# An antibody Fv against a Streptomyces SpaA-like domain

The starting design is an antibody Fv lying across a Streptomyces SpaA-like prealbumin fold domain-containing protein, its heavy chain against a set of strands and its light chain over a neighboring loop. All structures and outcomes here are computational predictions, and no change in binding has been measured.

Target sequence: MTPTTGSLTLDKTDAKNGRPLAGAVFELWRESNDVPGLQTTGADPDTLTDAGCSTDGAGQCAFDDLPLGEYYLREIAVPEGYVLPANPVSGPFEVTEANSSEGVTVELSNKRGEPCKGKDCKDDTHKSTHA

Starting design: VH: EVQLVQSGAEVKKPGASVKVSCKASGYNIVFYYMYWVRQAPGQGLEWIGEILALEDIENFNEKFKSRATLTVDTSTSTAYLELSSLRSEDTAVYYCARGRSLDYWGQGTLVTVSS VL: DIQMTQSPSSLSASVGDRVTITCKASQNDDPAVAWFQQKPGKAPKGLIRSGDTLLSGVPSRFSGSGSGTDFTLTISSLQPEDFATYYCQQKYDGTITFGQGTKVEIK

A model of the two together, with the target as the first chain:
Amino acid sequence: MTPTTGSLTLDKTDAKNGRPLAGAVFELWRESNDVPGLQTTGADPDTLTDAGCSTDGAGQCAFDDLPLGEYYLREIAVPEGYVLPANPVSGPFEVTEANSSEGVTVELSNKRGEPCKGKDCKDDTHKSTHA
Amino acid sequence: EVQLVQSGAEVKKPGASVKVSCKASGYNIVFYYMYWVRQAPGQGLEWIGEILALEDIENFNEKFKSRATLTVDTSTSTAYLELSSLRSEDTAVYYCARGRSLDYWGQGTLVTVSS
Amino acid sequence: DIQMTQSPSSLSASVGDRVTITCKASQNDDPAVAWFQQKPGKAPKGLIRSGDTLLSGVPSRFSGSGSGTDFTLTISSLQPEDFATYYCQQKYDGTITFGQGTKVEIK
Repeated sequence: MTPTTGSLTLDKTDAKNGRPLAGAVFELWRESNDVPGLQTTGADPDTLTDAGCSTDGAGQCAFDDLPLGEYYLREIAVPEGYVLPANPVSGPFEVTEANSSEGVTVELSNKRGEPCKGKDCKDDTHKSTHA
Repeated sequence: EVQLVQSGAEVKKPGASVKVSCKASGYNIVFYYMYWVRQAPGQGLEWIGEILALEDIENFNEKFKSRATLTVDTSTSTAYLELSSLRSEDTAVYYCARGRSLDYWGQGTLVTVSS
Repeated sequence: DIQMTQSPSSLSASVGDRVTITCKASQNDDPAVAWFQQKPGKAPKGLIRSGDTLLSGVPSRFSGSGSGTDFTLTISSLQPEDFATYYCQQKYDGTITFGQGTKVEIK
């Protein structure tokens, strides 16, 4: 008997013009410690899957063959010109037997960075630490 | 199989309110934007607003912002549009549609506002 | 105001014709434009998203193009089932606007 699996698809867009946004990088985590929310550190964190993704030219990441359970998306890098959300974690997303054939689609967007203005402009003095 | 099934036709008097329902099946209503669009007889499409329960996002066409309320009941997988202070020019077919690509549409709900 | 200006308002064409419908966005920021088909008494049906991406189940005779402010829906060889009203749509800065519609009628 083959275990039922599902899928999760991320659609990523520019928050201003709605165009697909390529190059946004995500981790996929699975809830595994029964504590609400995503725990990425500590003695008993949730489970980082090996299914991380960078959004493609259509703004999509697809995660197939997912065991049933709860998942989180964590945005770890954004394309040049965009702002990493203050809360980069989305979820929980349930992958269930009921939704396994349709799959779960998640729609997210990134805001553009504001142009630097004024005398105290410190553009590029603090680089992102993402990999 | 994704479906959006809307409540039945309504007849209202000016000044009343209407609440149109949109029951979603085949997916989790929390994760997708739900859009509301209307079409007056013989006219084009007009956006009313949108709601995304996952992130508590609501955006409205400024024209409707003071009179429209959007909600999602996750326990029944049902989205609602409530439009208050109805006028005859609110007579239209009201549609719900899923997601930013508007890939699934409800069948429409005729709301007639007449004295 | 954020607007989509669609033209023509109507056209007559024969089966087999190439049909072109245009929309102009009020702002020059290359918005994601979608195209919809609507037949009388029916809900709209999506055709194109993000300017040029054909939705599942939509015939390949439909195509979308354009960038910046000018966007086009093309039907390469009109079929009897294509006589309908067509709408463009954009979502820009949180606001959704539709073009006024183009009625495509049999000649």

Numbering runs sequentially along each chain. Binder residues are called heavy or light, and all others belong to the target.

Heavy Phe31 and Leu54 rest on target Phe93, heavy Tyr32 hydrogen-bonds to Thr105, and heavy Arg100 reaches Thr13 and Glu107. Light residues 29 to 32, 92 and 93 gather around the target stretch from Lys16 to Arg19. Each variant is compared with the parent sequence, the best design up to that point.

## The heavy CDR-H1 and CDR-H2 loops and light CDR-L3

What happens when heavy Leu52Phe is combined with light Tyr92His?

The variant ranks far worse. Heavy Phe52 only grazes target Glu107, as the leucine does, while light His92 keeps the tyrosine's packing on Lys16 but loses Asn17. Heavy Leu54 also leaves Phe93, although heavy residues 31 and 32 gain contacts with Glu107. The loss cannot be assigned to either substitution alone.

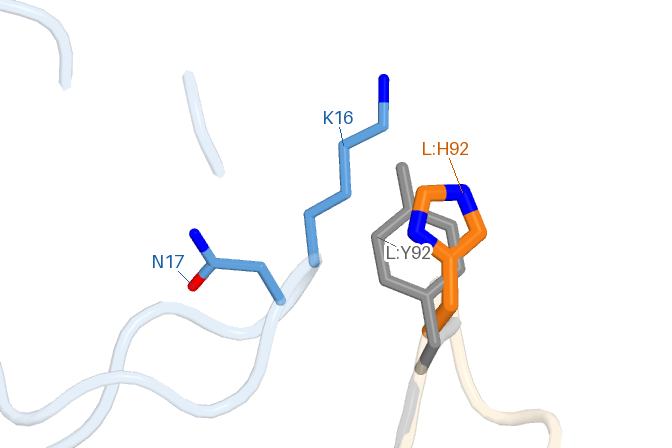
Light Tyr92His beside target Lys16 and Asn17, with the old side chain gray, the new one orange and target residues blue. The close-ups each come from a single predicted structure, whose polar contacts are dashed; the text counts only contacts that most of the models share.

How do heavy Phe31Asn and Tyr32Leu fare together?

Predicted affinity rises, and this becomes the parent sequence. Heavy Asn31 still packs on target Phe93, trades Val104 for Val106, and forms a backbone-to-backbone hydrogen bond with Glu107. Heavy Leu32 gives up the tyrosine's hydrogen bonds to Thr105 but packs on both Thr105 and Glu107, and the heavy Tyr33 backbone now bonds to Glu107 too. The pair may let the loop settle more closely along the strand.

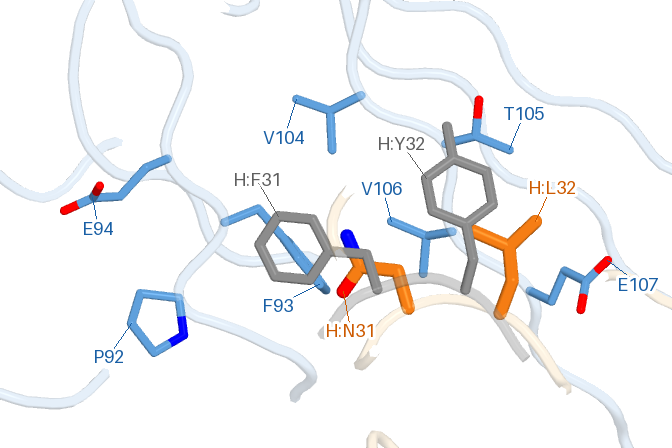
Heavy Phe31Asn and Tyr32Leu with target Phe93 and Val104 through Glu107.

## The light loops around target Lys16 to Arg19

Does light Gly51Ala make a difference?

The ranking is essentially unchanged, so the parent sequence stays. Glycine and alanine both just brush target Arg19, and the added methyl group finds no new partner.

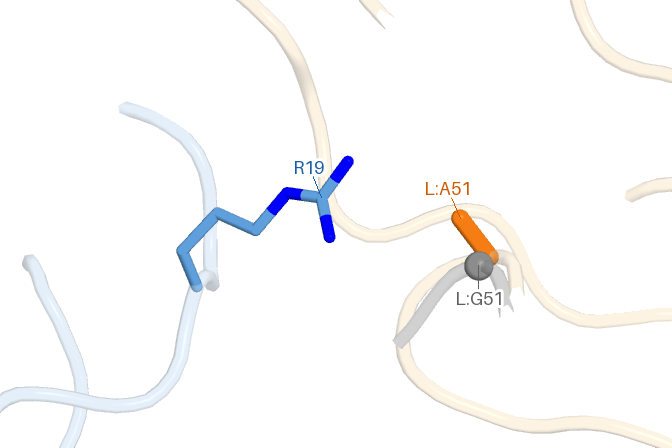
Light Gly51Ala near target Arg19.

What about light Asp93Ile?

The calculation disfavors it. Both residues pack on target Lys16 and share a backbone-to-backbone hydrogen bond with it, so the contacts do not explain the drop. A branched, hydrophobic side chain may be poorly suited to this spot beside a charged loop residue.

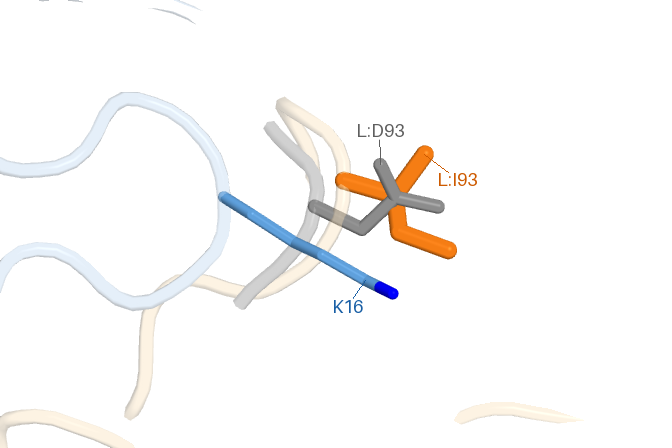
Light Asp93Ile beside target Lys16.

What does light Asp29Tyr do?

It ranks about level and is not kept. The aspartate has a salt bridge with target Arg112 and a backbone hydrogen bond to Asn17, whereas the tyrosine merely skims Asn17. Light Ser50 loses its bond to Arg19 as well, but light Asp93 gains a salt bridge with Lys16, which may offset the losses.

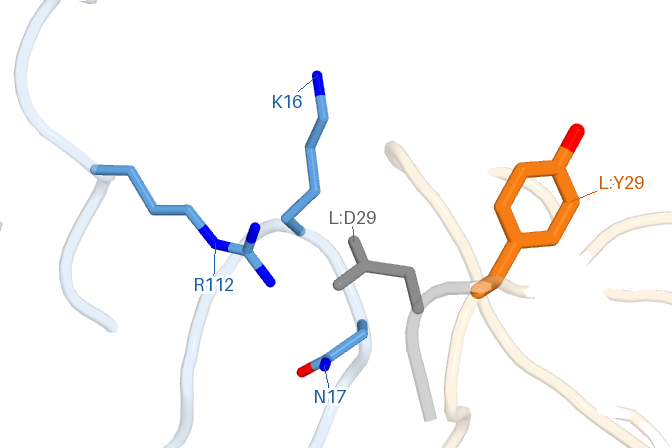
Light Asp29Tyr with target Lys16, Asn17 and Arg112.

## The heavy loops around target Phe93 and Glu107

How does the interface take two lysines, heavy Tyr33Lys and Leu54Lys?

Predicted affinity falls. Heavy Lys54 stays on target Phe93 and adds a hydrogen bond to the Pro92 backbone. Heavy Lys33, however, has no lasting target contact, and the backbone bonds from heavy residues 31 and 33 to Glu107 both disappear. Loosening that pairing is a plausible cause, though neither lysine is tried alone.

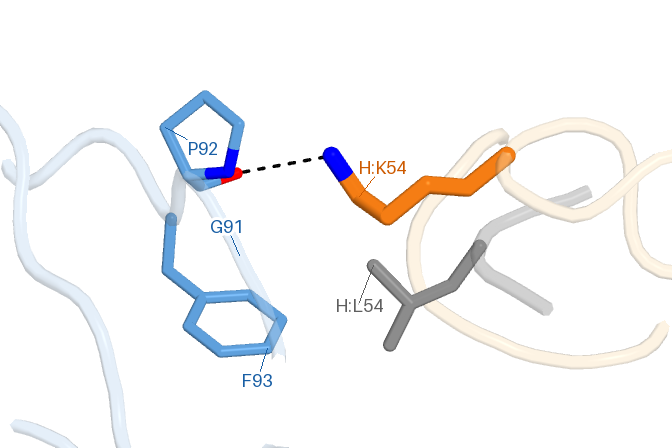
Heavy Leu54Lys near target Gly91, Pro92 and Phe93, with the old binder laid onto the new pose.

What follows from heavy Arg100Asn?

This variant ranks better and becomes the parent sequence. The asparagine loses the arginine's contacts with target Thr13, but keeps the packing and backbone bond to Glu107 and adds a side-chain hydrogen bond to it. Nearby, heavy Tyr33 now packs on Glu107, heavy Leu54 reaches Leu108, and heavy Glu55 bonds to the Ser109 backbone. A shorter, uncharged side chain seems to let the heavy chain engage more of the strand.

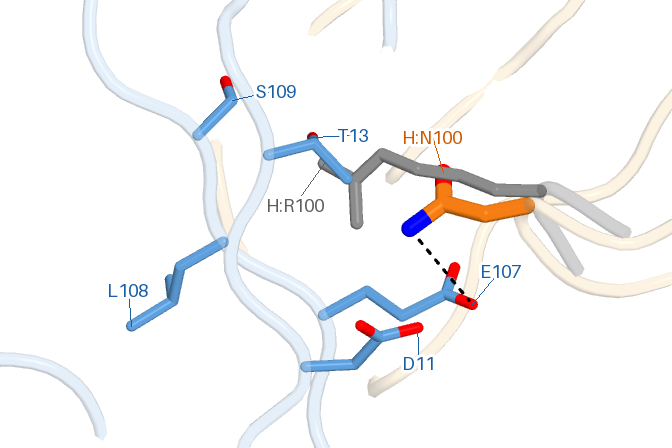
Heavy Arg100Asn with target Asp11, Thr13, Glu107, Leu108 and Ser109.

## CDR-H3, the light chain and their neighbors

How does the larger ring of light Tyr92Trp fare?

Predicted affinity holds about steady, and the tyrosine stays. Tryptophan packs on target Lys16 and Asn17, where the parent's tyrosine now meets only Lys16, but heavy Asn100 loses its side-chain bond to Glu107. Either large aromatic residue appears acceptable here.

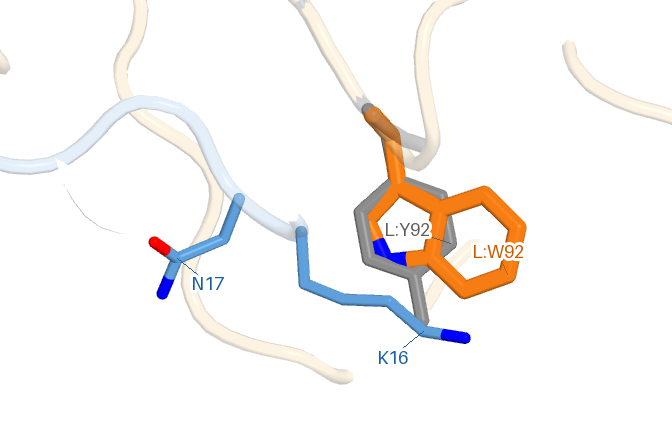
Light Tyr92Trp beside target Lys16 and Asn17.

What comes of heavy Gly99Glu with light Arg49Trp?

The calculation strongly disfavors the pair. Heavy Glu99 puts a negative charge close to target Glu107, which the glycine hardly touches. Light Trp49, a framework position, loses the arginine's salt bridge with Asp11 and only grazes Pro20 and Ala58. The heavy chain also sheds contacts with Leu108 and Ser109. Charge repulsion and the missing salt bridge could both contribute.

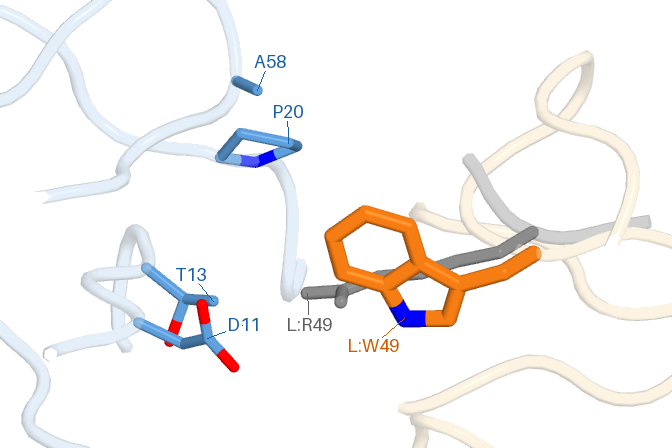
Light Arg49Trp with target Asp11, Thr13, Pro20 and Ala58.

Where do heavy Asn100Val and light Gly51Thr leave the design?

It ranks about the same, and neither is carried forward. Heavy Val100 cannot make a side-chain hydrogen bond to target Glu107, but it keeps the backbone bond and packs on Thr13 as well as Glu107. Light residue 51 has no steady contact before or after. Packing may stand in for the polar bond.

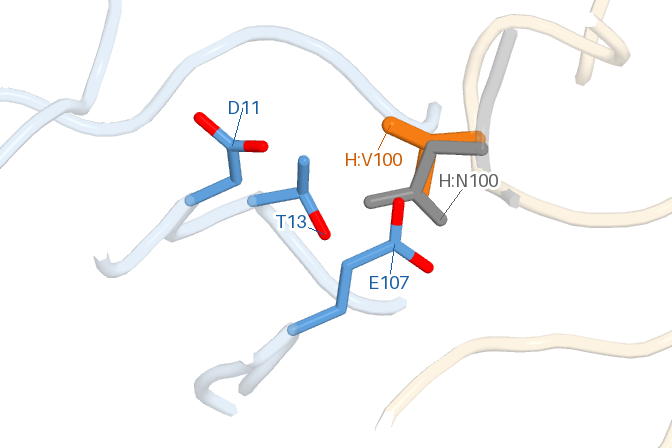
Heavy Asn100Val with target Asp11, Thr13 and Glu107.

What is the effect of heavy Leu32Phe with light Pro31Asp?

Predicted affinity falls sharply. Heavy Phe32 packs on target Thr105 and Glu107 just as leucine does, and light residue 31 remains only loosely in touch with the target. Light Asp29 loses its backbone bond to Asn17, and light Tyr92 leaves Lys16. Removing the proline may loosen the light loop, or the ring may crowd the strand, but the contacts do not settle it.

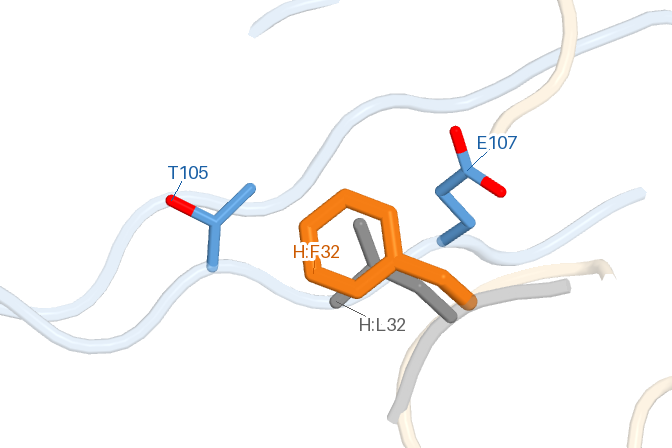
Heavy Leu32Phe against target Thr105 and Glu107.

## Both chains along the strand and loop

How do heavy Leu52His and light Ala32Val compare with the parent?

The calculation favors them, and both are carried forward. Heavy His52 packs on target Glu107 and hydrogen-bonds to its backbone, which a leucine side chain cannot do. Light Val32 keeps the packing on Arg19 but loses Gly18 and the backbone bond with Asn17. Light Asp29 lets go of Asn17 and Arg112, and heavy Leu54 of Leu108. The histidine's new bond is a likely contributor, although its effect is not isolated.

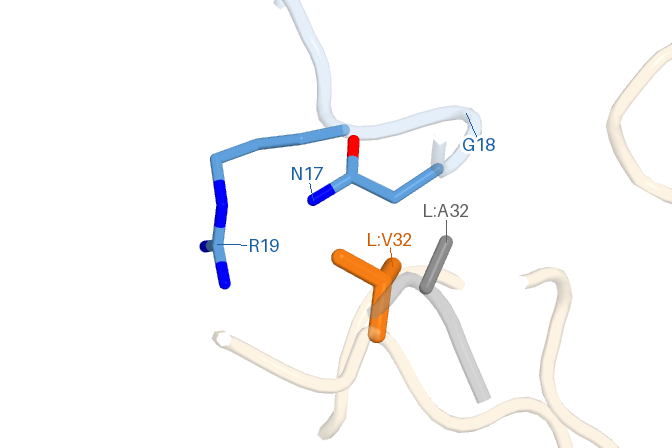
Light Ala32Val with target Asn17, Gly18 and Arg19.

What if heavy Asn31Phe is paired with heavy Asn100Ile?

The ranking hardly moves, so the parent sequence stays. Heavy Phe31 adds packing on target Val104 and keeps the backbone bond with Glu107, suggesting that this bond does not require asparagine. Heavy Ile100 trades side-chain hydrogen bonds to Asp11 and Glu107 for packing on Thr13 and Gly18. The light Arg49 salt bridge and heavy His52 packing are lost, so gains and losses may cancel.

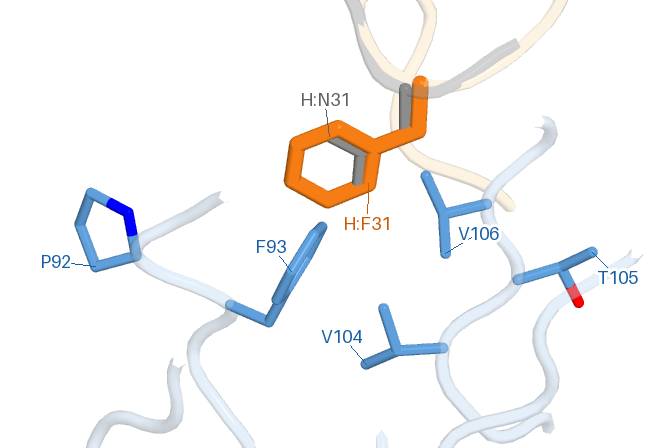
Heavy Asn31Phe with target Phe93, Val104, Thr105 and Val106.

What does light Asp93Gly change?

Predicted affinity is about the same, and the aspartate is retained. Glycine loses the salt bridge with target Lys16 but keeps the backbone-to-backbone bond, while heavy His52 loses its packing on Glu107. The charge appears dispensable, so the earlier isoleucine result more likely reflects the added side chain than the missing acid.

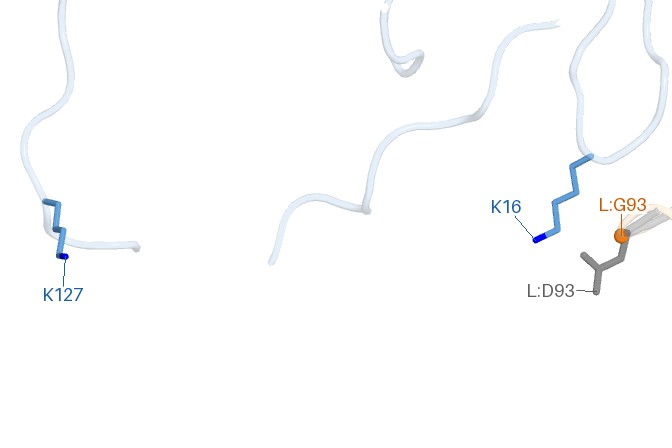
Light Asp93Gly with target Lys16 and Lys127.

## What this target wants from a binder

The best design carries heavy Phe31Asn, Tyr32Leu, Leu52His and Arg100Asn, plus light Ala32Val. It ranks far better than the start, and its interface is predicted with confidence.

Final design: VH: EVQLVQSGAEVKKPGASVKVSCKASGYNIVNLYMYWVRQAPGQGLEWIGEIHALEDIENFNEKFKSRATLTVDTSTSTAYLELSSLRSEDTAVYYCARGNSLDYWGQGTLVTVSS VL: DIQMTQSPSSLSASVGDRVTITCKASQNDDPVVAWFQQKPGKAPKGLIRSGDTLLSGVPSRFSGSGSGTDFTLTISSLQPEDFATYYCQQKYDGTITFGQGTKVEIK

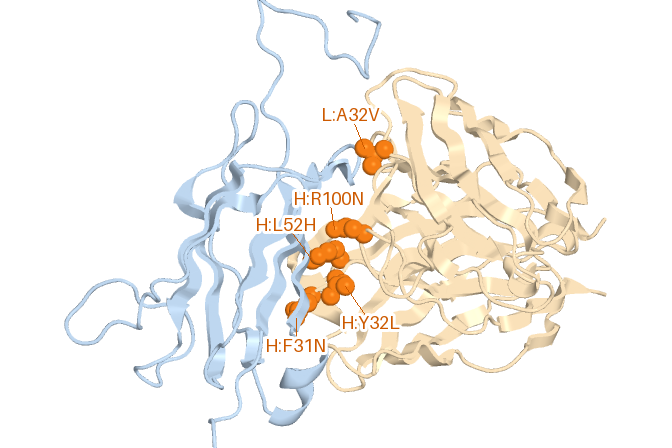
The whole final complex, with the target pale blue, the binder pale orange and side chains that differ from the start as orange spheres.

The predictions favor a heavy chain centered on target Glu107, bonding to it through the backbones of heavy residues 31, 33 and 100 and the side chain of heavy His52. Heavy position 100 suits an uncharged residue smaller than arginine: asparagine is favored, and valine and isoleucine appear in variants that rank level with it. Heavy Leu32 covers target Thr105, heavy Leu54 and Asn31 cover target Phe93, and heavy Glu55 reaches target Ser109. Phenylalanine also seems tolerated at heavy 31.

On the light side, the favored design pairs light Asp30 with target Arg19 and light Arg49 with Asp11, packs light Val32 on Arg19, and bonds the light 93 backbone to Lys16. Light 92 accepts tyrosine or tryptophan, light 93 aspartate or glycine, and light 29 and 51 have some latitude.

The predictions argue against isoleucine at light 93. They also disfavor, though only as pairs, lysines at heavy 33 and 54, an acid at heavy 99 with loss of light Arg49, heavy Phe52 with light His92, and heavy Phe32 with loss of light Pro31.